# Varying an Antibody Fv Against a Putative Gamma-Glutamylcyclotransferase

The target was a putative gamma-glutamylcyclotransferase from Chloroflexota, possibly one domain of the full protein.

Target sequence: MFNILFTYGTLQYPDVQQAVFGRVTQMTPDILDGFIKEQIVLGDNSYPIIRQNPKTFVIGKRMQVTPEELVLIDRYETSAYRRIRVTLRSGLSAWVYCE

Starting antibody Fv: VH: EVQLVQSGAEVKKPGESLRISCKGSGYTFINYKIEWVRQMPGKGLEWMGDIDPRDSTTTYSPSFQGHVTISADKSISTAYLQWSSLKASDTAMYYCARRENDDPRGLDYWGQGTLVTVSS VL: DIVMTQTPLSLPVTPGEPASISCKSSQSLLNEEYGLEALTWYLQKPGQSPQLLIYWASYRASGVPDRFSGSGSGTDFTLKISRVEAEDVGVYYCQNTKKPPRTFGQGTKLEIK

Predicted complex (target, then binder):
């Protein structure tokens, strides 16, 4: 069974996809309304993160992933992120990593 | 703590070579393009080109194609702008700035600039 | 190449009054992938590097006061300052952020008269 994942960060890169879950997948542009993309400091570096904000949106890509691949992606995203279910502007239900 | 720190001011003669640098810190360098912008004395901003440090892909404005070289060394989080033979008309302020590869929100952090003076 | 044309090039204002800057592009800046306008605004204060003000035509960058607003679509864009303050002095640039070369407008110098 495939899940939809919405990504706004490094999982969009083919080399990251290959390293994290062992394949490169097709992606489709989509928008997540009601969130804002900001930065979080983890160690010495700054990374993208999203949080709820009704006035704006986040651009990104959606992709199909398996439940097993989601476990691998959970490890990649670290404890600074949590995974929630959202409805994208396309109307599709998807997972996203956020604050 | 995101910073782009550029190399210091340069005074050169026509025909000399030059490489100026832009070092990024406080973020994952290969997740952002580095873009170079020229500002001639008393003039506006001119986009020169960019580099994606992840794969070294470069794009140049037609006005600068063949006149400058843009490069990066991702192992030290540094981008470069280089001339093999400077002209007096290269006298300007040169900025580096970053643009997120996945979300083209424009140039969110800028270096402090490098003044290049080429006296004929 | 997309030509970016700003008007006015010089904008003297009285503090507390509004200001408006026009930017016109020679081609549509609509990003078809997302349906968003790829037009970005910067401010360069005297003696400083440029700083990001507005992205996607109408969205304020972090830390930008709400007296700044952007609008427009296609080829016609506007930056407005609802009440000009002394710290707003500098040169404002629009930029095509749709495709390379990512050209700038000529700049609009905002001054206190």
């Amino acid at each position: 069974m495939f899940n939809i994942l919405f990504t706004y960060g490094t999982l969009q890169y083919p080399d990251v996809q290959q390293a994290v879950f062992g394949r490169v997948t097709q992606m489709t542009p989509d928008i997540l309304d009601g969130f804002i993309k900001e930065q979080i400091v983890l160690g010495d570096n700054s990374y993208p993160i999203i949080r709820q904000n009704p006035k704006t949106f986040v651009i990104g890509k959606r992709m199909q992933v398996t439940p097993e691949e989601l476990v691998l992606i959970d490890r990649y995203e670290t404890s600074a992120y949590r995974r929630i279910r959202v409805t994208l502007r396309s109307g599709l239900s998807a997972w996203v990593y956020c604050e | 703590e995101v910073q782009l720190v550029q190399s210091g001011a340069e005074v050169k003669k026509p025909g000399e070579s030059l490489r100026i640098s832009c070092k990024g810190s406080g973020y994952t360098f290969i997740n952002y393009k580095i873009e170079w912008v020229r500002q001639m004395p008393g003039k506006g901003l001119e986009w020169m080109g960019d580099i994606d440090p992840r794969d070294s892909t470069t794009t140049y404005s037609p006005s600068f194609q063949g006149h400058v070289t843009i490069s990066a060394d991702k192992s030290i989080s540094t981008a470069y702008l280089q001339w093999s033979s400077l002209k007096a008309s290269d006298t300007a302020m040169y900025y580096c700035a970053r643009r997120e590869n996945d979300d083209p929100r424009g140039l969110d952090y800028w270096g402090q600039g490098t003044l290049v003076t080429v006296s004929s | 190449d997309i030509v970016m044309t700003q008007t006015p090039l010089s904008l003297p204002v009285t503090p507390g009054e509004p200001a408006s800057i026009s930017c016109k592009s020679s081609q549509s800046l609509l990003n078809e992938e997302y349906g968003l306008e790829a037009l970005t605004w910067y401010l360069q204060k005297p003696g400083q590097s440029p700083q990001l003000l507005i992205y996607w035509a109408s969205y304020r960058a972090s830390g930008v006061p709400d007296r700044f607003s952007g609008s427009g679509s296609g080829t016609d864009f506007t930056l407005k300052i609802s009440r000009v303050e002394a710290e707003d002095v500098g040169v404002y640039y629009c930029q095509n952020t749709k495709k390379p070369p990512r050209t700038f407008g000529q700049g609009t110098k905002l001054e206190i008269k």

The site included the loop residue Y13 and its helical neighbours Q12 and D15. Strands contributed a nonpolar surface (P29, I31, F57 and I59), the lysines K37 and K61, and the stretch from N45 to Y47.

Antibody residues are marked HC (heavy chain) or LC (light chain) and numbered sequentially along each chain; residues without a prefix belong to the target. Every structure and binding outcome here came from prediction, not measurement. Each variant was made from the best design so far, called the parent.

## 1. HC D103R and LC L36H

HC D103 formed a salt bridge with K37 and rested against I59, while LC L36 touched F57. The binder bearing arginine and histidine at these positions was predicted to underperform the parent severely.

No reliable complex emerged. Arginine may have repelled K37, although the histidine could also have contributed.

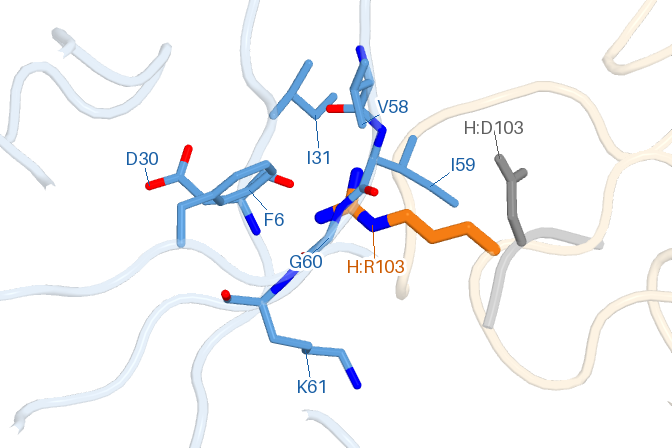
HC D103R is overlaid on the parent's pose, with the old side chain gray, the new one orange and target residues, including I31, I59 and K61, blue. These views use one predicted model apiece and draw its polar contacts as dashes; the text counts only contacts that most of the models share.

## 2. HC T28E, HC D103N and LC Y34R

HC T28 grazed N45, S46 and Y47, and HC D103 paired with K37. LC Y34 lay against P29, I31 and I59 and hydrogen-bonded to the G60 backbone. Together, the changes sharply reduced predicted affinity.

The binding mode was uncertain, but removing an acid beside a lysine and placing a charge on a nonpolar surface were both plausible costs.

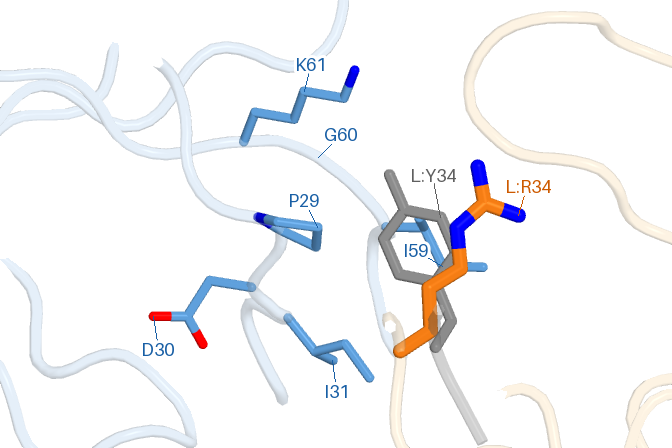
LC Y34R is shown with target P29, I31, I59 and G60.

## 3. HC D103N, HC R105V and LC Y34R

The same HC D103 and LC Y34 changes now accompanied replacement of HC R105, which hydrogen-bonded to the K37 backbone. This variant was predicted to bind far worse.

It too lacked a dependable pose. Suspicion fell on the shared changes, although neither was isolated.

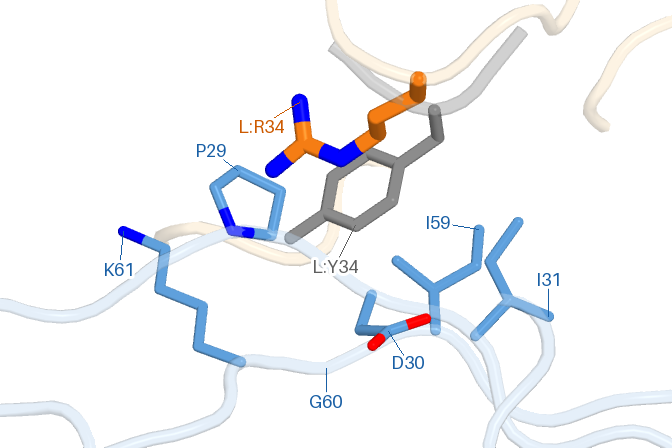
LC Y34R appears beside target P29 to I31 and I59 to K61.

## 4. HC R54V, HC D103F and LC Y59M

HC R54 lay against Y13 and formed a salt bridge with D15, HC D103 paired with K37, and LC Y59 touched F57. In the prediction, the binder bearing these changes fell far short of the parent.

It could not be placed reliably. Nonpolar side chains cannot preserve either salt bridge, which may explain the loss.

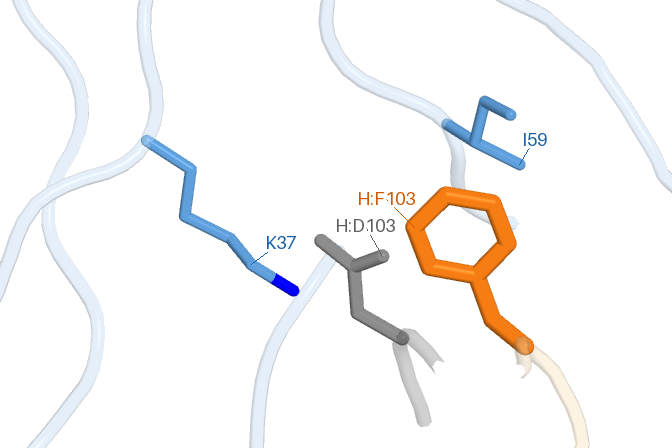
HC D103F is shown with target K37 and I59.

## 5. HC T28I, HC D102E and LC E37Q

HC T28 only brushed N45 to Y47, HC D102 touched Q12, and LC E37 had no lasting target contact. The combination enhanced predicted affinity and became the parent.

HC I28 settled against N45 and Y47. HC E102 touched Q12 and Y13 and formed a salt bridge with K61, while LC Q37 remained unengaged. Added nonpolar surface and a longer acid probably helped, though their shares were unresolved.

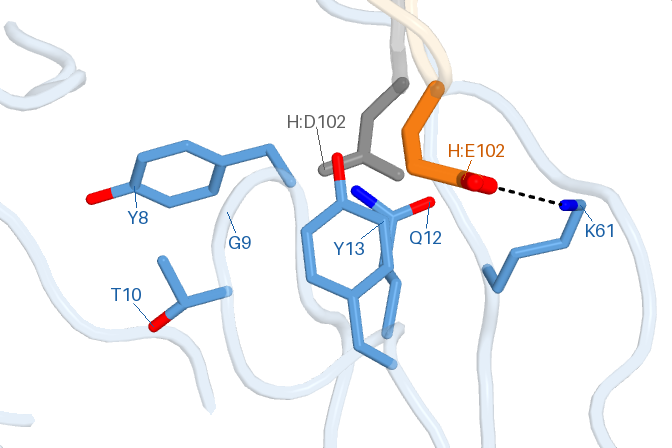
HC D102E is shown with target Q12, Y13 and K61.

## 6. HC D55K and LC E33D

HC D55 had no persistent target partner, and LC E33 touched P29. The variant was predicted to bind better, and both changes were carried forward.

HC K55 still lacked a partner, and LC D33 stayed on P29. Elsewhere, the HC G26 backbone gained a hydrogen bond to S46, and LC Y34 reached D30. A subtle repositioning may have helped; the changed residues' own contacts did not explain the gain.

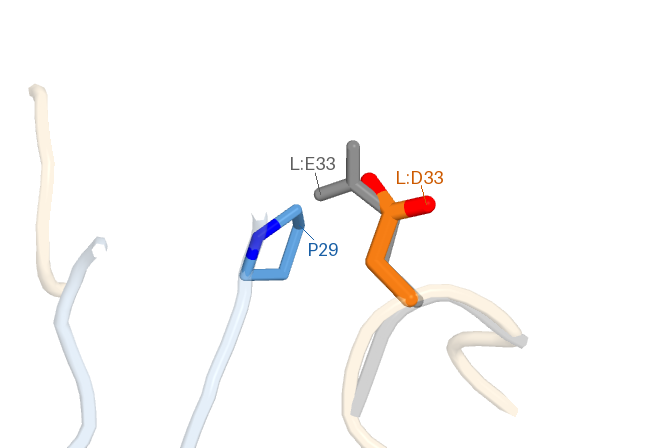
LC E33D is shown beside target P29.

## 7. HC N31L, HC R54L and LC D33E

HC N31 met Y13 through packing and a backbone hydrogen bond, HC R54 engaged Y13 and D15, and LC D33 touched P29. The modelled binder greatly underperformed the parent.

HC L31 added contact with T10, and LC E33 stayed on P29. HC L54 kept Y13 but lost the D15 salt bridge, while LC Y34 lost its D30 contact and G60 hydrogen bond. The extra packing apparently could not offset these losses.

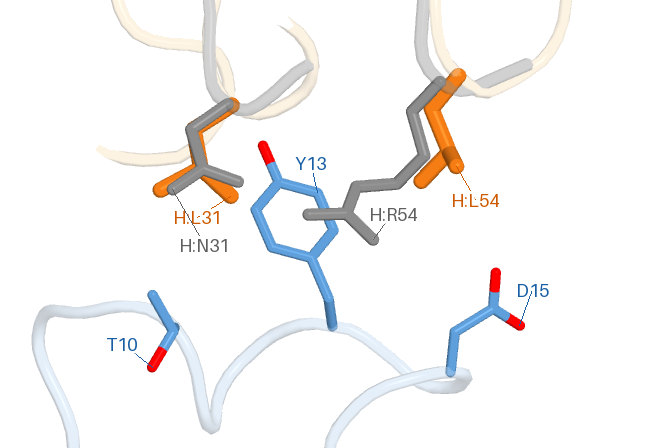
HC N31L and HC R54L are shown with target T10, Y13 and D15.

## 8. HC R54I, LC Y34M and LC Y59R

HC R54 paired with D15, LC Y34 covered the I31 and I59 surface and bonded to G60, and LC Y59 touched F57. Replacing them greatly reduced computed affinity.

No trustworthy pose resulted. Isoleucine lacks arginine's charge, and methionine lacks tyrosine's ring and hydroxyl, so either could have removed an anchor.

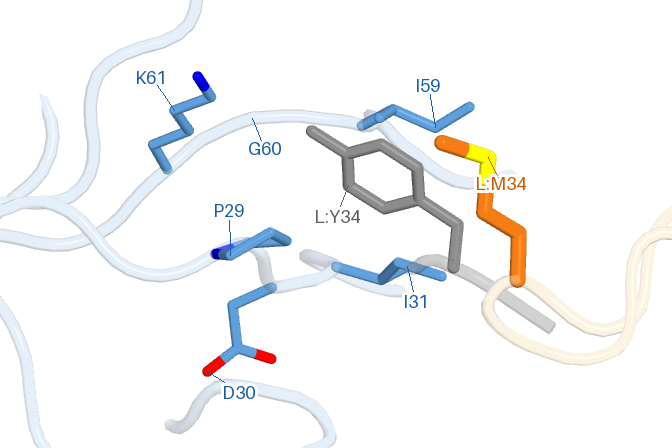
LC Y34M is shown with target P29, I31, I59 and G60.

## 9. HC E102R and HC D103P

These adjacent CDR-H3 acids paired with K61 and K37, respectively. The variant was predicted to bind far worse.

Its placement was uncertain. Both negative charges were gone, arginine may have repelled K61, and proline may have distorted the loop.

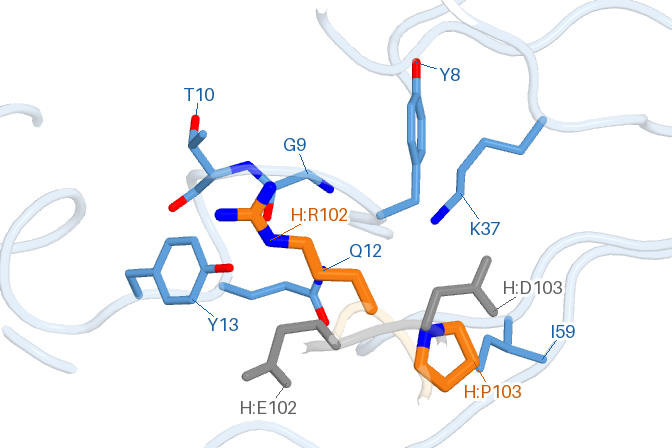
HC E102R and HC D103P are overlaid on the parent's pose near target Q12, Y13, K37 and I59.

## 10. HC I28T, HC N31L and LC Y59F

HC I28 rested on N45 and Y47, HC N31 on Y13, and LC Y59 on F57. The binder bearing these changes was predicted to underperform the parent.

HC T28 made only glancing contact. HC L31 touched T10 and Y13 but lost the backbone hydrogen bond. Because LC F59 retained F57, the HC changes seemed the likelier cause.

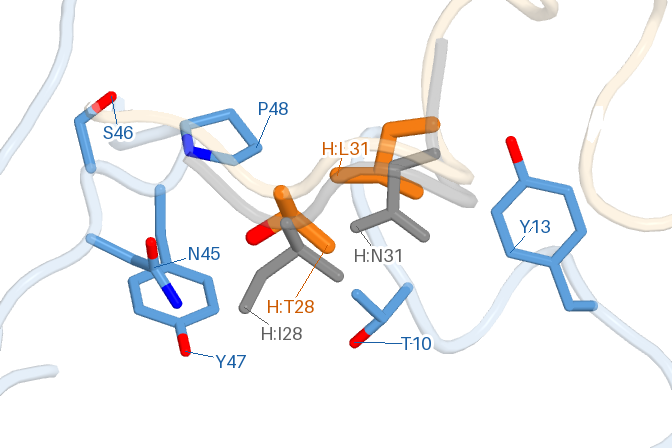
HC I28T and HC N31L are shown with target T10, Y13, N45 and Y47.

## 11. HC E100S and LC Y34H

HC E100 formed a salt bridge with K37, while LC Y34 spanned P29 to I31 and I59 and bonded to G60. The changes strongly reduced predicted affinity.

HC S100 disengaged, and LC H34 kept only I31 and I59. HC E102 traded Q12 and its K61 salt bridge for G9 and a hydrogen bond to Y13, and LC W56 left F57. The disruption thus seemed to spread beyond the changed positions.

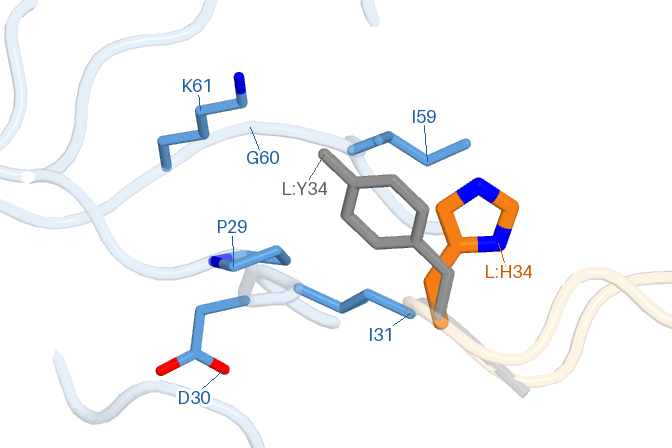
LC Y34H is shown with target P29, D30, I31, I59 and G60.

## 12. HC I28T, HC N31L and LC D33E

HC I28 contacted N45 and Y47, HC N31 engaged Y13, and LC D33 touched P29. The modelled interface bound far worse.

As in variant 10, HC T28 packed loosely and HC L31 lost the backbone hydrogen bond. LC E33 kept P29, but LC Y34 lost D30, which might have compounded the weaker CDR-H1 contacts.

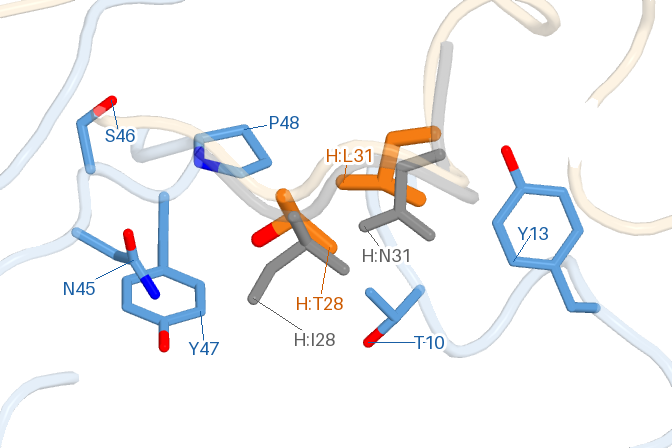
HC N31L and HC I28T appear with target T10, Y13 and N45 to P48.

## 13. HC R105T, LC Y34L and LC L36S

HC R105 now only skimmed K37 and F57. LC Y34 covered its strand surface, and LC L36 lay against I31 and F57. The binder bearing these changes was predicted to fall far below the parent.

HC T105 made no lasting contact, LC L34 kept only I59, and LC S36 merely brushed F57. Neighbouring contacts with P29 and I59 also disappeared, as did a hydrogen bond to S46. The smaller side chains probably left the nonpolar surface poorly covered.

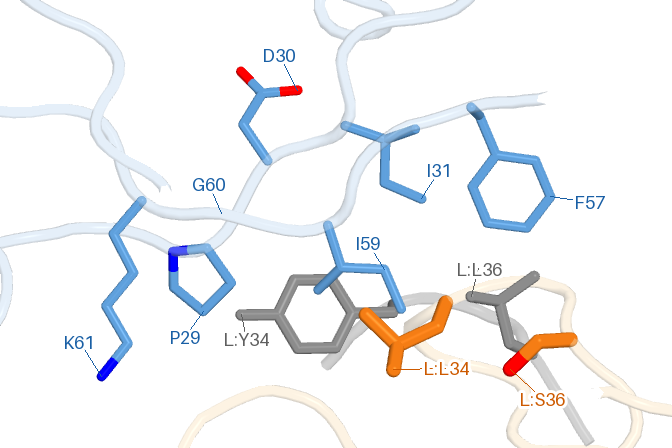
LC Y34L and LC L36S are shown with target P29, I31, F57 and I59.

## 14. HC E102D, LC D33E and LC Y59R

HC E102 engaged Q12, Y13 and K61, LC D33 touched P29, and LC Y59 touched F57. The combination was roughly neutral for predicted affinity, and the parent was retained.

LC E33 and LC R59 kept their partners, but HC D102 disengaged, and the S46 and D30 contacts gained in variant 6 vanished. The contacts did not explain this tolerance, which suggested that the K61 salt bridge was dispensable here.

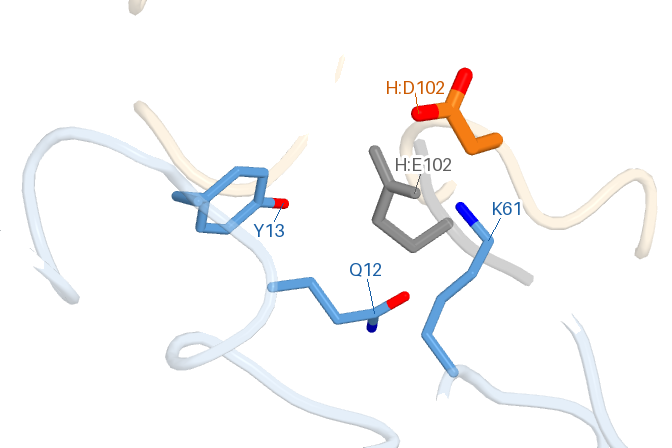
HC E102D is shown with target Q12, Y13 and K61.

## 15. HC G26R and HC R54V

HC G26 hydrogen-bonded to S46 through its backbone, and HC R54 engaged Y13 and D15. The variant was predicted to bind far worse.

HC R26 preserved the backbone bonds, whereas HC V54 lost both partners. That loss was the likelier cause, though replacing a flexible glycine may have carried its own cost.

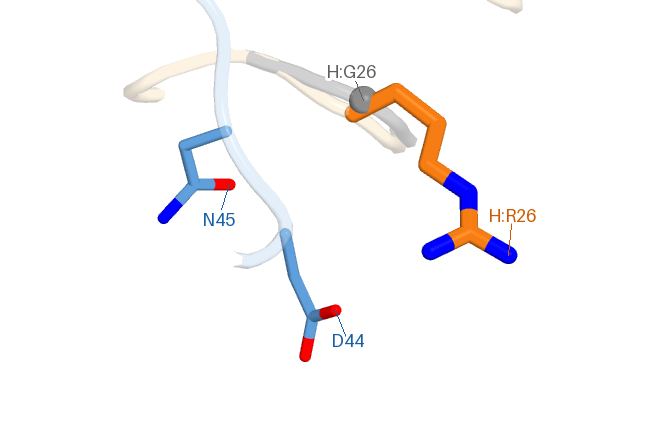
HC G26R is shown with target D44 and N45.

## 16. HC Y27H, HC N101L and LC Y59S

HC Y27 grazed N45 and S46, HC N101 only brushed Y13 in this parent, and LC Y59 rested on F57. The binder bearing these changes was predicted to outperform the parent and replaced it.

HC H27 made a backbone hydrogen bond to N45, and HC L101 packed against Y13. These gains may have outweighed the faint contact of LC S59 with F57 and the loss of HC N31's hydrogen bond. HC R105 also moved against K37, despite their like charges.

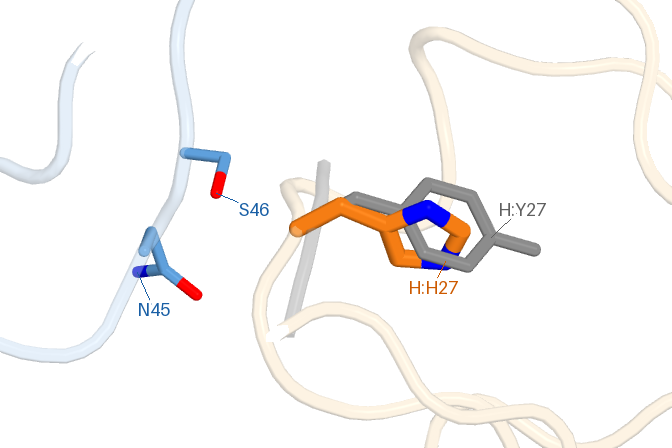
HC Y27H is shown with target N45 and S46.

## 17. HC R54Q, HC D103S and LC Y34D

HC R54 paired with D15, HC D103 paired with K37, and LC Y34 covered P29 to I31 and I59. The changes sharply reduced expected affinity.

No convincing complex was obtained. Neutral replacements could not form the salt bridges, and aspartate probably suited neither the nonpolar surface nor nearby D30.

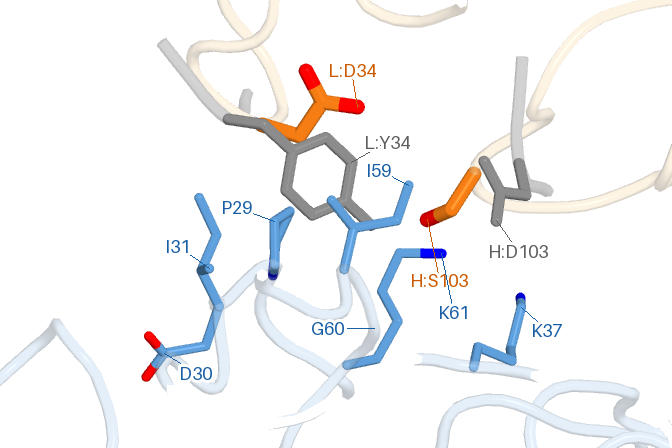
LC Y34D and HC D103S are overlaid on the parent's pose near target D30, I31, K37 and I59.

## The resulting design

Variant 16 was the best overall, with a confidently modelled interface and far better predicted binding than the start. It carried HC Y27H, T28I, D55K, N101L and D102E, together with LC E33D, E37Q and Y59S.

Final sequence: VH: EVQLVQSGAEVKKPGESLRISCKGSGHIFINYKIEWVRQMPGKGLEWMGDIDPRKSTTTYSPSFQGHVTISADKSISTAYLQWSSLKASDTAMYYCARRELEDPRGLDYWGQGTLVTVSS VL: DIVMTQTPLSLPVTPGEPASISCKSSQSLLNEDYGLQALTWYLQKPGQSPQLLIYWASSRASGVPDRFSGSGSGTDFTLKISRVEAEDVGVYYCQNTKKPPRTFGQGTKLEIK

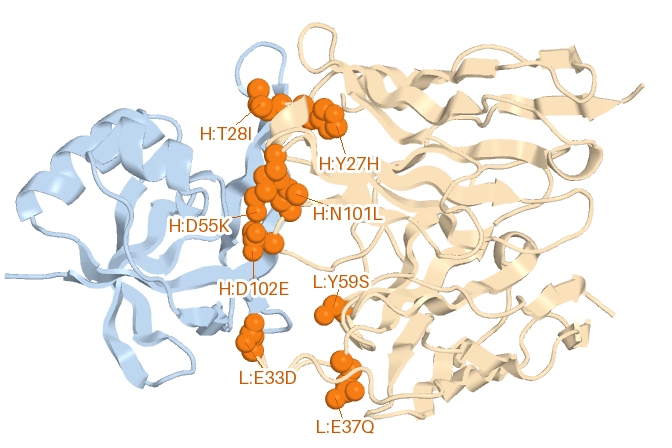
The whole final complex shows the target in pale blue and the binder in pale orange, with side chains that differ from the start as orange spheres.

## What the target wants from a binder

The predictions favored complementary charges beside a well-covered nonpolar surface. The apparent anchors were HC R54 against Y13 and D15, the acids HC E100 and HC D103 at K37, and LC Y34, which combined broad aromatic packing with a hydrogen bond to G60. LC L36 and LC W56 extended coverage across I31, F57 and I59. Every variant that replaced an anchor fared far worse, although each also carried other changes.

Favored combinations placed isoleucine at HC 28 against Y47, leucine at HC 101 against Y13, and histidine at HC 27, with CDR-H1 backbone hydrogen bonds to N45 and S46. Glutamate at HC 102 reached K61, but aspartate was tolerated, and LC 59 did not require an aromatic ring.

The predictions argued against neutralizing or reversing the anchoring charges, and against smaller or charged replacements on the nonpolar surface at LC 34. They also favored keeping leucine at LC 36 and asparagine at HC 31, since every combination that replaced either lost ground.